# Fitting a minibinder to a NifB/NifX family protein

A tyrosine sits on a strand at the heart of this binding site, offering a ring to pack against and a hydroxyl for hydrogen bonds. It belongs to the target, a NifB/NifX family molybdenum-iron cluster-binding protein from Eubacteriales, which a 70-residue minibinder meets with its first two helices. All structures and binding effects here, however believable, are computed rather than measured.

Target sequence: MIKVAFCSEDEIHIDAHFAQSSKVIIYEFDLLAYWEVAAISFPNAENRGYPDQEEDKVNQRLKVVKDCSILYCTNIGGPAAARLIQKNIYPLKAEAGTLIEDAAQRLHYLLQKNPPRWLQKKGGGLGNAHLHSGVNS

Starting binder: NEEEEEDLEMLEFLLRLMMELAGKSEEGWERVVENYLRIFEIFFKVKPPRLSREERRRRFREMVRRVRSQ

A model of the two together, with the target as the first chain:
Amino acid sequence: MIKVAFCSEDEIHIDAHFAQSSKVIIYEFDLLAYWEVAAISFPNAENRGYPDQEEDKVNQRLKVVKDCSILYCTNIGGPAAARLIQKNIYPLKAEAGTLIEDAAQRLHYLLQKNPPRWLQKKGGGLGNAHLHSGVNS
Amino acid sequence: NEEEEEDLEMLEFLLRLMMELAGKSEEGWERVVENYLRIFEIFFKVKPPRLSREERRRRFREMVRRVRSQ
Repeated sequence: MIKVAFCSEDEIHIDAHFAQSSKVIIYEFDLLAYWEVAAISFPNAENRGYPDQEEDKVNQRLKVVKDCSILYCTNIGGPAAARLIQKNIYPLKAEAGTLIEDAAQRLHYLLQKNPPRWLQKKGGGLGNAHLHSGVNS
Repeated sequence: NEEEEEDLEMLEFLLRLMMELAGKSEEGWERVVENYLRIFEIFFKVKPPRLSREERRRRFREMVRRVRSQ
């Protein structure tokens, strides 16, 4: 199983910058299905644009997504992207207005078709022996 | 080395995922390539590879070609 985060304002679309999103929606995936497991709301940003406020917002969101493998947003700053990648959380930029459900469906399709090896390191892969047979490192 | 090849495999999976979201629009694909090159470069700043910058760029171009021919 893997977890994927979506930066959102309305819980329906990917429509938010990583550090400024009011909500993060988390889905969990296995080979059979995917489903929403969390919806986390953040306080509305009172002081957007200040450098130290941006780092605090990044830290706040990093704590929430620490167990995720992939994060969808519309934008992300270089330093924040680097911090995610250091934790093996991979940020993907989607067009604003992309449906969360559409992104989830397409990810699920690709995971079933050709799962990459690094997903086995994040929480035991997709939950079956099929992924286990790909371990040779 | 094997670690770098696993990382490249993971990056190709992510690129393929983003191309799926762009649909079959040439403009969408071009935007994905531009945006993803930035993530690819950040990745190699964080996880310093044994590959030269030139080799990483060459592999990125090959990766894009493979994903688009799918």

Each trial edits the parent, the best design so far. Every target residue named is numbered 70 or above; lower numbers belong to the binder.

## 1. What does p.Glu5Ser + p.Leu17Gln + p.Ile39Tyr + p.Phe43Tyr do?

The variant is predicted to bind worse. Leu17 lies against target Tyr72, Leu92, Leu107 and Leu110; glutamine hydrogen-bonds to Tyr72 and the Ala103 backbone but leaves Leu92. Ser5 and Tyr39 gain contacts, and Tyr43 keeps the old ones. An amide among leucines may be costly, though no edit is isolated.

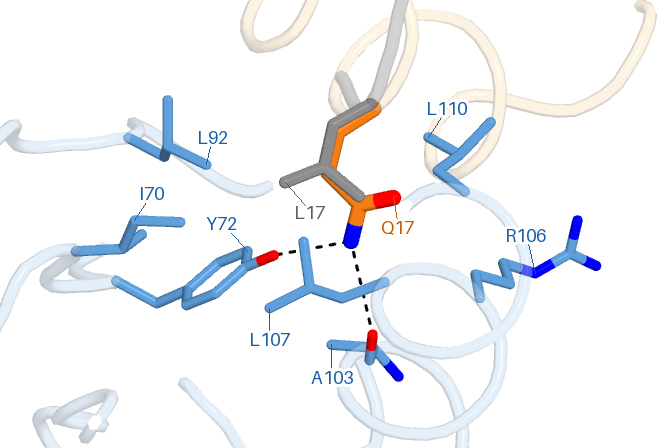
Binder edit p.Leu17Gln, old side chain gray and new orange, with target residues including Tyr72, Leu92 and Leu107 in blue. Only one of the repeated predictions is pictured each time, with dashes for its possible hydrogen bonds; the discussion ignores those that don't recur across predictions.

## 2. Does p.Met10Ile make a difference?

Predicted binding is about the same, and the parent stays. Both side chains rest on target Tyr90 and Trp118, suggesting that these rings accept a flexible or a branched hydrophobic partner.

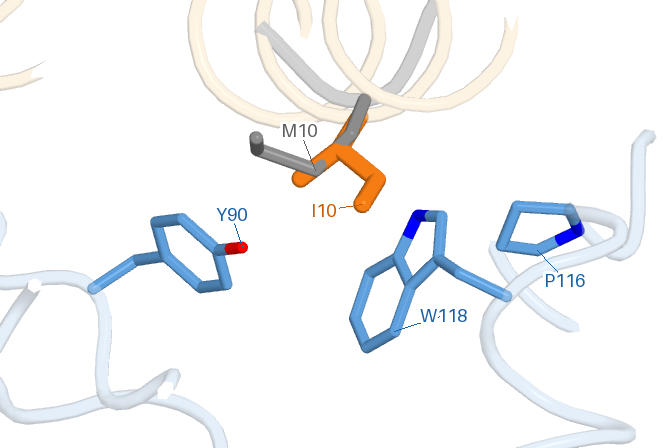
Binder edit p.Met10Ile beside target Tyr90, Pro116 and Trp118.

## 3. How does p.Leu14Asn fare?

It gives a poorer predicted binder. Leu14 nestles among target Ile70, Tyr90, Leu92 and Trp118, whereas asparagine keeps only Leu92. Binder Lys47 also loses its hydrogen bond to Tyr90. A polar amide probably gets little in return for shedding water in this greasy pocket.

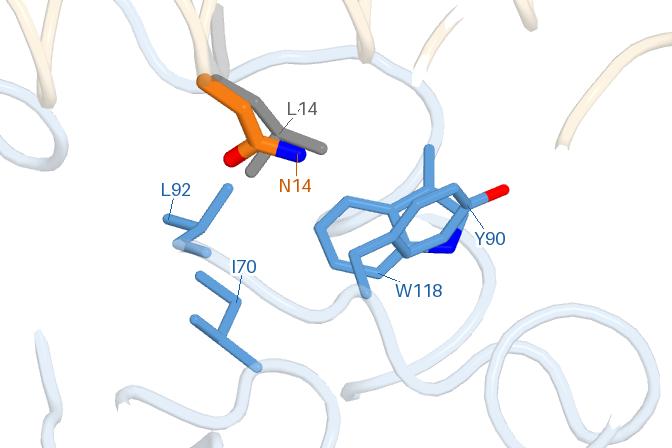
Binder edit p.Leu14Asn among target Ile70, Tyr90, Leu92 and Trp118.

## 4. What comes of p.Phe43His?

This design is predicted to bind better and becomes the parent. Phenylalanine leans on target Ile85 and Tyr90; histidine instead hydrogen-bonds to Tyr90. A ring carrying nitrogen can partner the tyrosine's hydroxyl, which plausibly explains the gain.

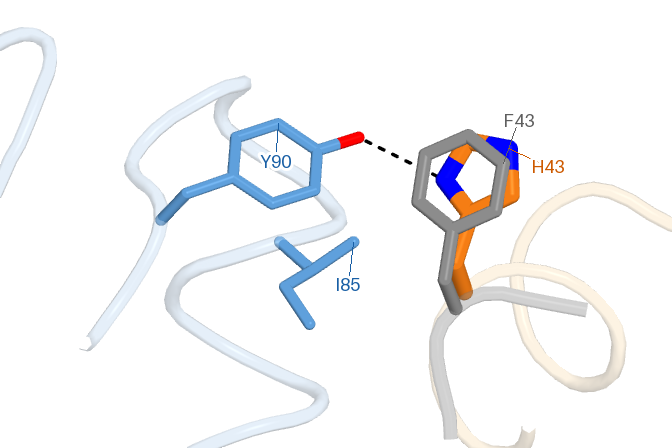
Binder edit p.Phe43His beside target Ile85 and Tyr90.

## 5. What about p.Leu11Phe + p.Leu17Phe + p.Glu20Ile?

Predicted binding is worse. Phe11 reaches target Tyr90 and Phe17 adds Ala103, but Ile20 gives up glutamate's salt bridge and backbone hydrogen bond to Arg106. The extra hydrophobic bulk may not repay those polar losses.

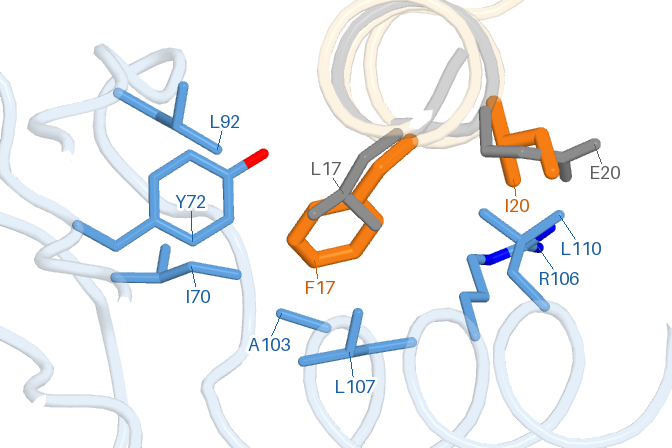
Binder edits p.Leu17Phe + p.Glu20Ile near target Ala103, Arg106 and Leu110.

## 6. What happens with p.Val46Asn?

The result is a poorer predicted binder. Val46 fits against Ala82, Ile85 and Gln86 on a target helix, while asparagine only grazes Ala82 and Gln86. Binder Leu14 also slips from Trp118. This helix face seems to suit valine's compact, nonpolar shape.

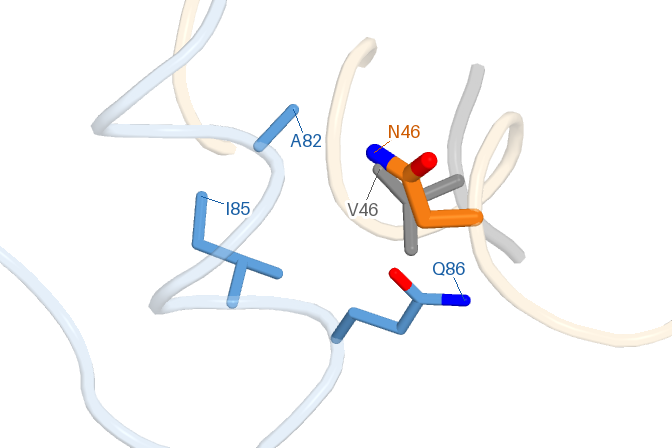
Binder edit p.Val46Asn facing target Ala82, Ile85 and Gln86.

## 7. Where does p.Met10Ile + p.Arg38Asn + p.Lys47Arg lead?

The combination is predicted to bind worse. Asn38 loses arginine's hydrogen bond to the target Ile76 backbone, and Arg47 keeps lysine's bond to Asn88 but not to Tyr90. Since p.Met10Ile alone changes little, suspicion falls on the other two edits.

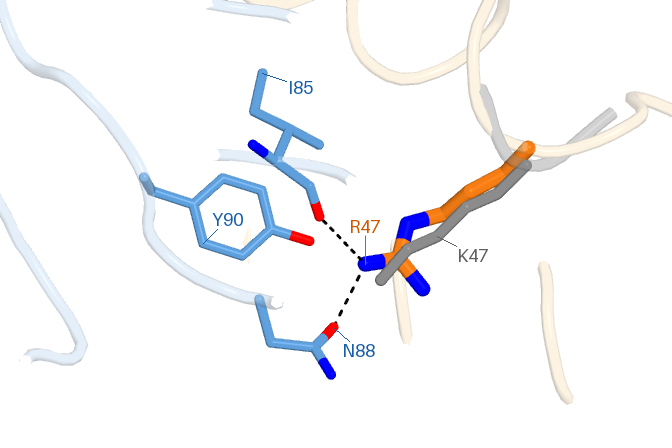
Binder edit p.Lys47Arg near target Ile85, Asn88 and Tyr90.

## 8. How does p.Arg31Asn + p.Asn35Ile + p.Ile39Lys compare?

It is a far poorer predicted binder. In the parent, Arg31 pairs with target Glu95 and Asn35 touches Lys93. The variant cannot be placed reliably on the target, so its contacts offer no explanation.

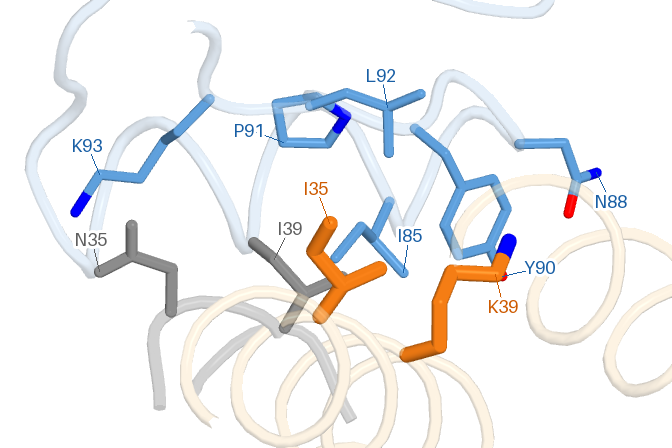
Binder edits p.Asn35Ile + p.Ile39Lys, overlaid on the parent's pose, near target Ile85, Pro91 and Lys93.

## 9. What follows from p.Leu17Val + p.Leu21Glu + p.His43Phe?

Binding is predicted to be worse. The shorter Val17 loses target Tyr72 and Leu107. Glu21 leaves Tyr72 and forms a salt bridge with Arg106, while binder Glu20 loses its own. Phe43 surrenders the hydrogen bond to Tyr90, undoing trial 4 and probably contributing to the decline.

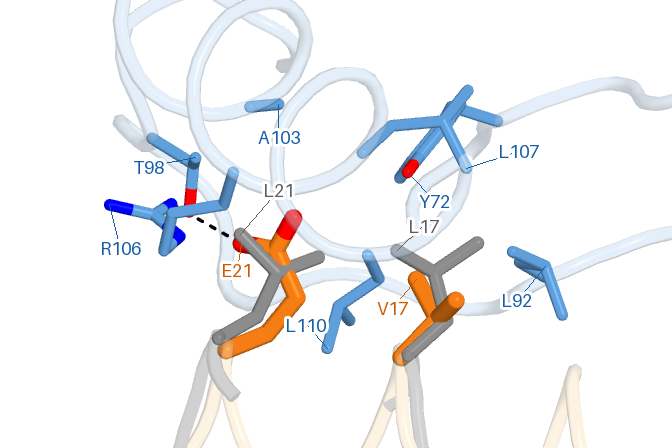
Binder edits p.Leu17Val + p.Leu21Glu near target Tyr72, Arg106 and Leu107.

## 10. What does p.Met10Ile + p.Phe13Trp + p.Asn35Asp + p.Tyr36Met change?

It yields a better predicted binder, and all four edits carry forward. Like phenylalanine, Trp13 lies against target Leu110, Leu111 and Pro116. It trades Leu107 and Leu119 for Trp118 and hydrogen-bonds to the Asn114 backbone, as an indole NH can and a phenyl ring cannot.

Ile10 and Asp35 keep their predecessors' contacts, and Met36 has no lasting one. Tryptophan is an appealing explanation, but it is never tested alone.

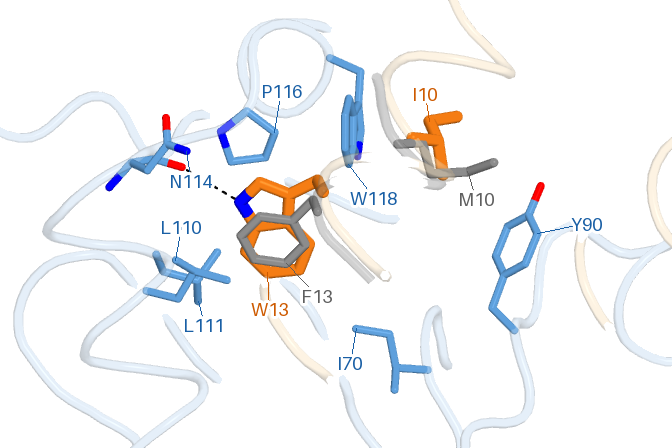
Binder edits p.Met10Ile + p.Phe13Trp near target Tyr90, Asn114, Pro116 and Trp118.

## 11. How does p.Glu6Lys + p.Arg16Gln + p.Arg38Tyr + p.Val46Ile turn out?

This variant is predicted to bind far worse. Reversing Glu6's charge removes a salt bridge to target Lys121, and Ile46 loses Ala82. Tyr38 moves a hydrogen bond from the backbone of Ile76 to that of Gly78, while Gln16 gains one to Asn114. The charge reversal may matter, but the effects cannot be separated.

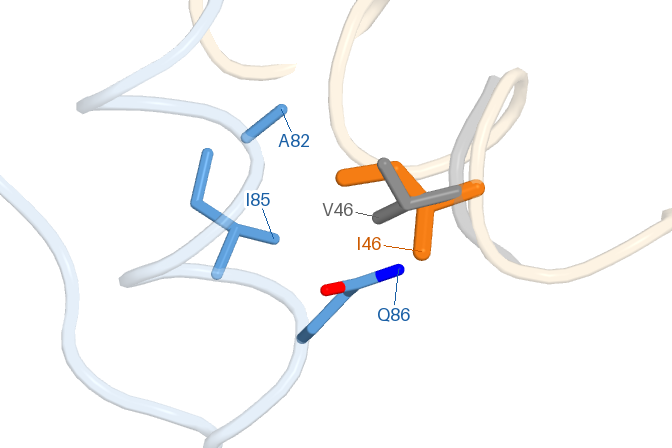
Binder edit p.Val46Ile facing target Ala82, Ile85 and Gln86.

## 12. What is the effect of p.Leu17Glu?

Predicted binding is far worse. Glutamate gains a hydrogen bond to target Tyr72 but abandons leucine's contacts with Leu92 and Leu110. Burying a charge in this hydrophobic patch likely costs more than the bond returns.

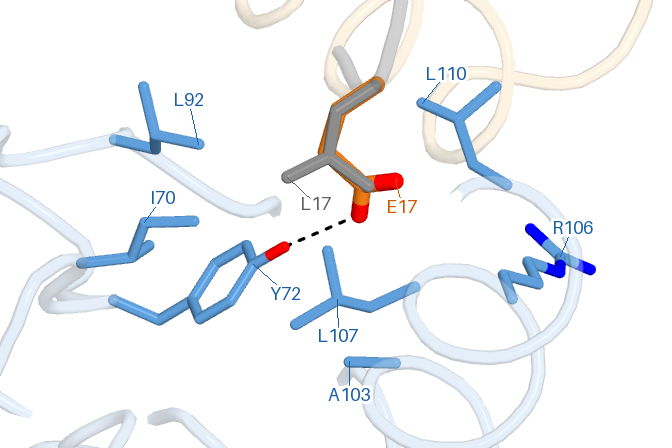
Binder edit p.Leu17Glu among target Tyr72, Leu92, Leu107 and Leu110.

## 13. What about p.Leu14Val + p.Met18Asp + p.Leu21Ser + p.Arg38His?

Together they make a far poorer predicted binder. Val14 keeps target Tyr90 but loses Ile70 and Leu92, Ser21 merely brushes Tyr72 and Arg106, and Asp18 sets a charge against Leu92. His38 drops the bond to Ile76. Thinner hydrophobic coverage along the first helix is a likely cause.

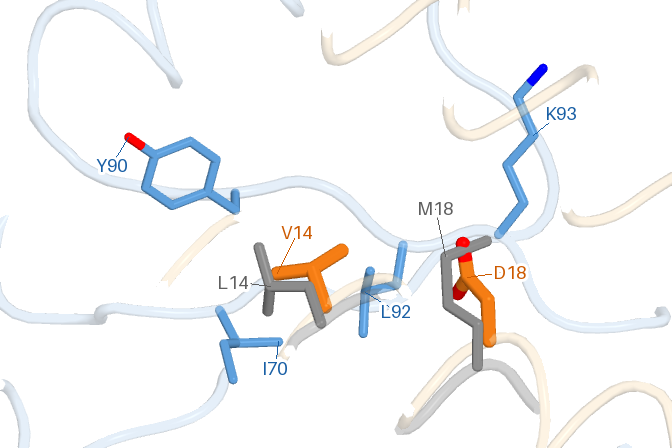
Binder edits p.Leu14Val + p.Met18Asp near target Ile70, Tyr90 and Leu92.

## 14. How does p.Glu20His fare?

It is predicted to bind about as well as the parent, which stays. Histidine retains the hydrogen bond to target Arg106 and adds packing against Arg106 and Tyr109. That bond uses the binder's backbone, perhaps explaining why this swap is tolerated.

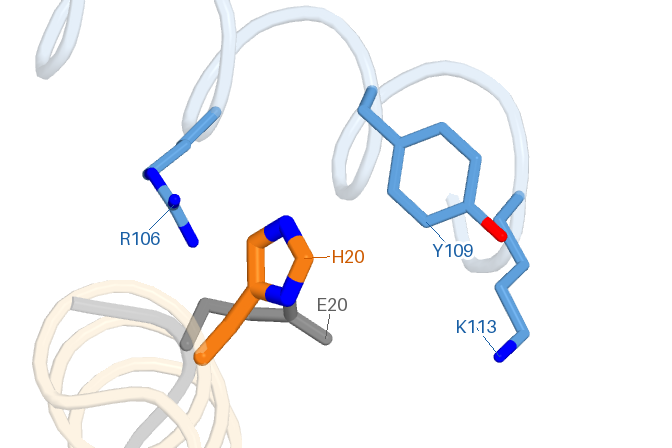
Binder edit p.Glu20His beside target Arg106, Tyr109 and Lys113.

## 15. What comes of p.Glu4Asp + p.Arg38Phe + p.Arg56Leu?

The design is predicted to bind better and takes over as parent. Arg38 bonds to the target Ile76 backbone but holds a positive charge near Lys93. Phenylalanine instead settles against Ile76, Gly78, Ala81 and Lys93.

Asp4 and Leu56 make no stable contact, so added packing and relief of repulsion are plausible causes. Neither is established: asparagine, tyrosine and histidine also replace Arg38, in combinations predicted to bind worse.

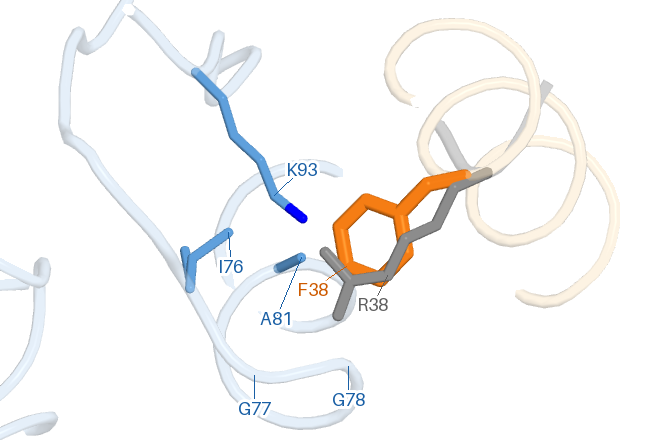
Binder edit p.Arg38Phe near target Ile76, Gly78, Ala81 and Lys93.

## 16. Does p.Leu11Thr make a difference?

The variant is a far poorer predicted binder. Leu11 only skims target Tyr90, and threonine has no lasting contact. Elsewhere, binder Leu17 loses Leu92 and Phe38 loses Ile76, although salt bridges form to Arg106 and Glu95. The local contacts do not explain so large an effect.

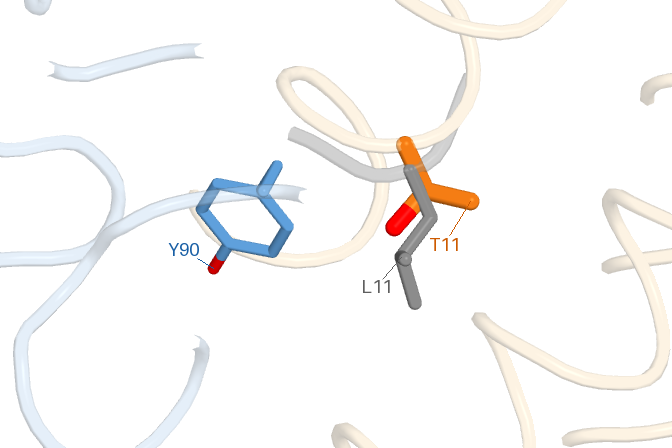
Binder edit p.Leu11Thr beside target Tyr90.

## 17. What does p.Leu14Phe + p.Leu17Glu + p.Ile42Gly + p.Lys47Glu do?

This design is predicted to bind far worse. Phe14 keeps leucine's partners, but Glu17 leaves the target's leucines for Tyr72 and Arg106. Gly42 sheds isoleucine's packing on Gly78, Ala81, Ala82 and Ile85, and Glu47 loses Ile85 and Asn88. Trial 12 suggests that Glu17 accounts for at least part of the drop.

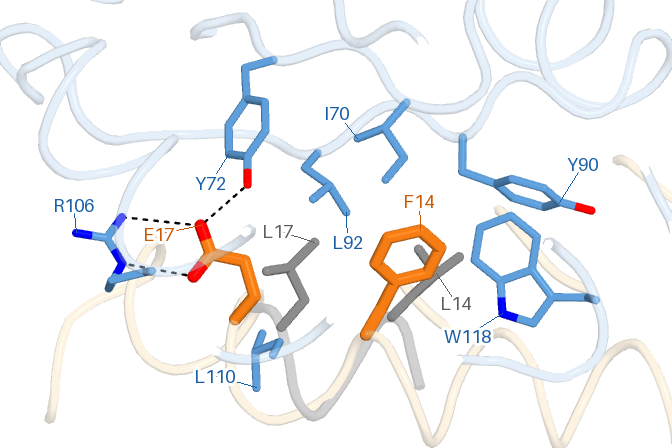
Binder edits p.Leu14Phe + p.Leu17Glu among target Tyr72, Tyr90, Leu92 and Arg106.

## What the target wants

The best design comes from trial 15 and is predicted to bind far better than the start, with a confidently modelled interface. It carries p.Glu4Asp + p.Met10Ile + p.Phe13Trp + p.Asn35Asp + p.Tyr36Met + p.Arg38Phe + p.Phe43His + p.Arg56Leu.

Final binder: NEEDEEDLEILEWLLRLMMELAGKSEEGWERVVEDMLFIFEIHFKVKPPRLSREELRRRFREMVRRVRSQ

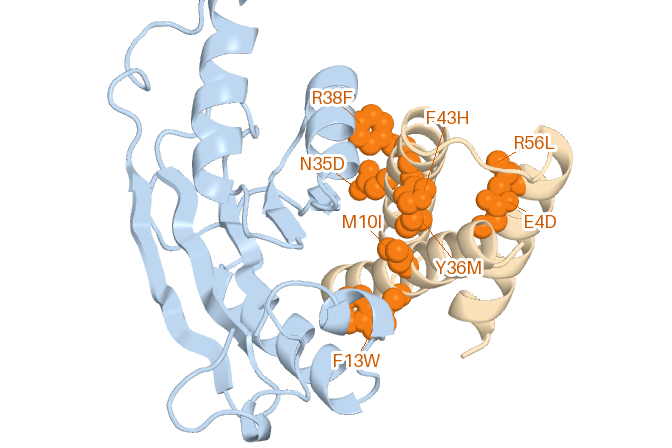
The final complex, target pale blue and binder pale orange, with side chains that differ from the start as orange spheres.

On the binder's first helix, the predictions favor a hydrophobic stripe: methionine or isoleucine at 10, leucine at 14 against target Tyr90 and Leu92, and leucine at 17 against Leu107 and Leu110. On the second, they favor histidine at 43 to hydrogen-bond with Tyr90 and valine at 46 against Ile85. Tryptophan at 13, leucine at 21, phenylalanine at 38, isoleucine at 42 and lysine at 47 also look useful, though only combined edits support them.

The predictions disfavor polar or charged replacements at 14, 17 and 46, even when a new hydrogen bond forms. They also favor keeping Leu11, however little of the target it touches.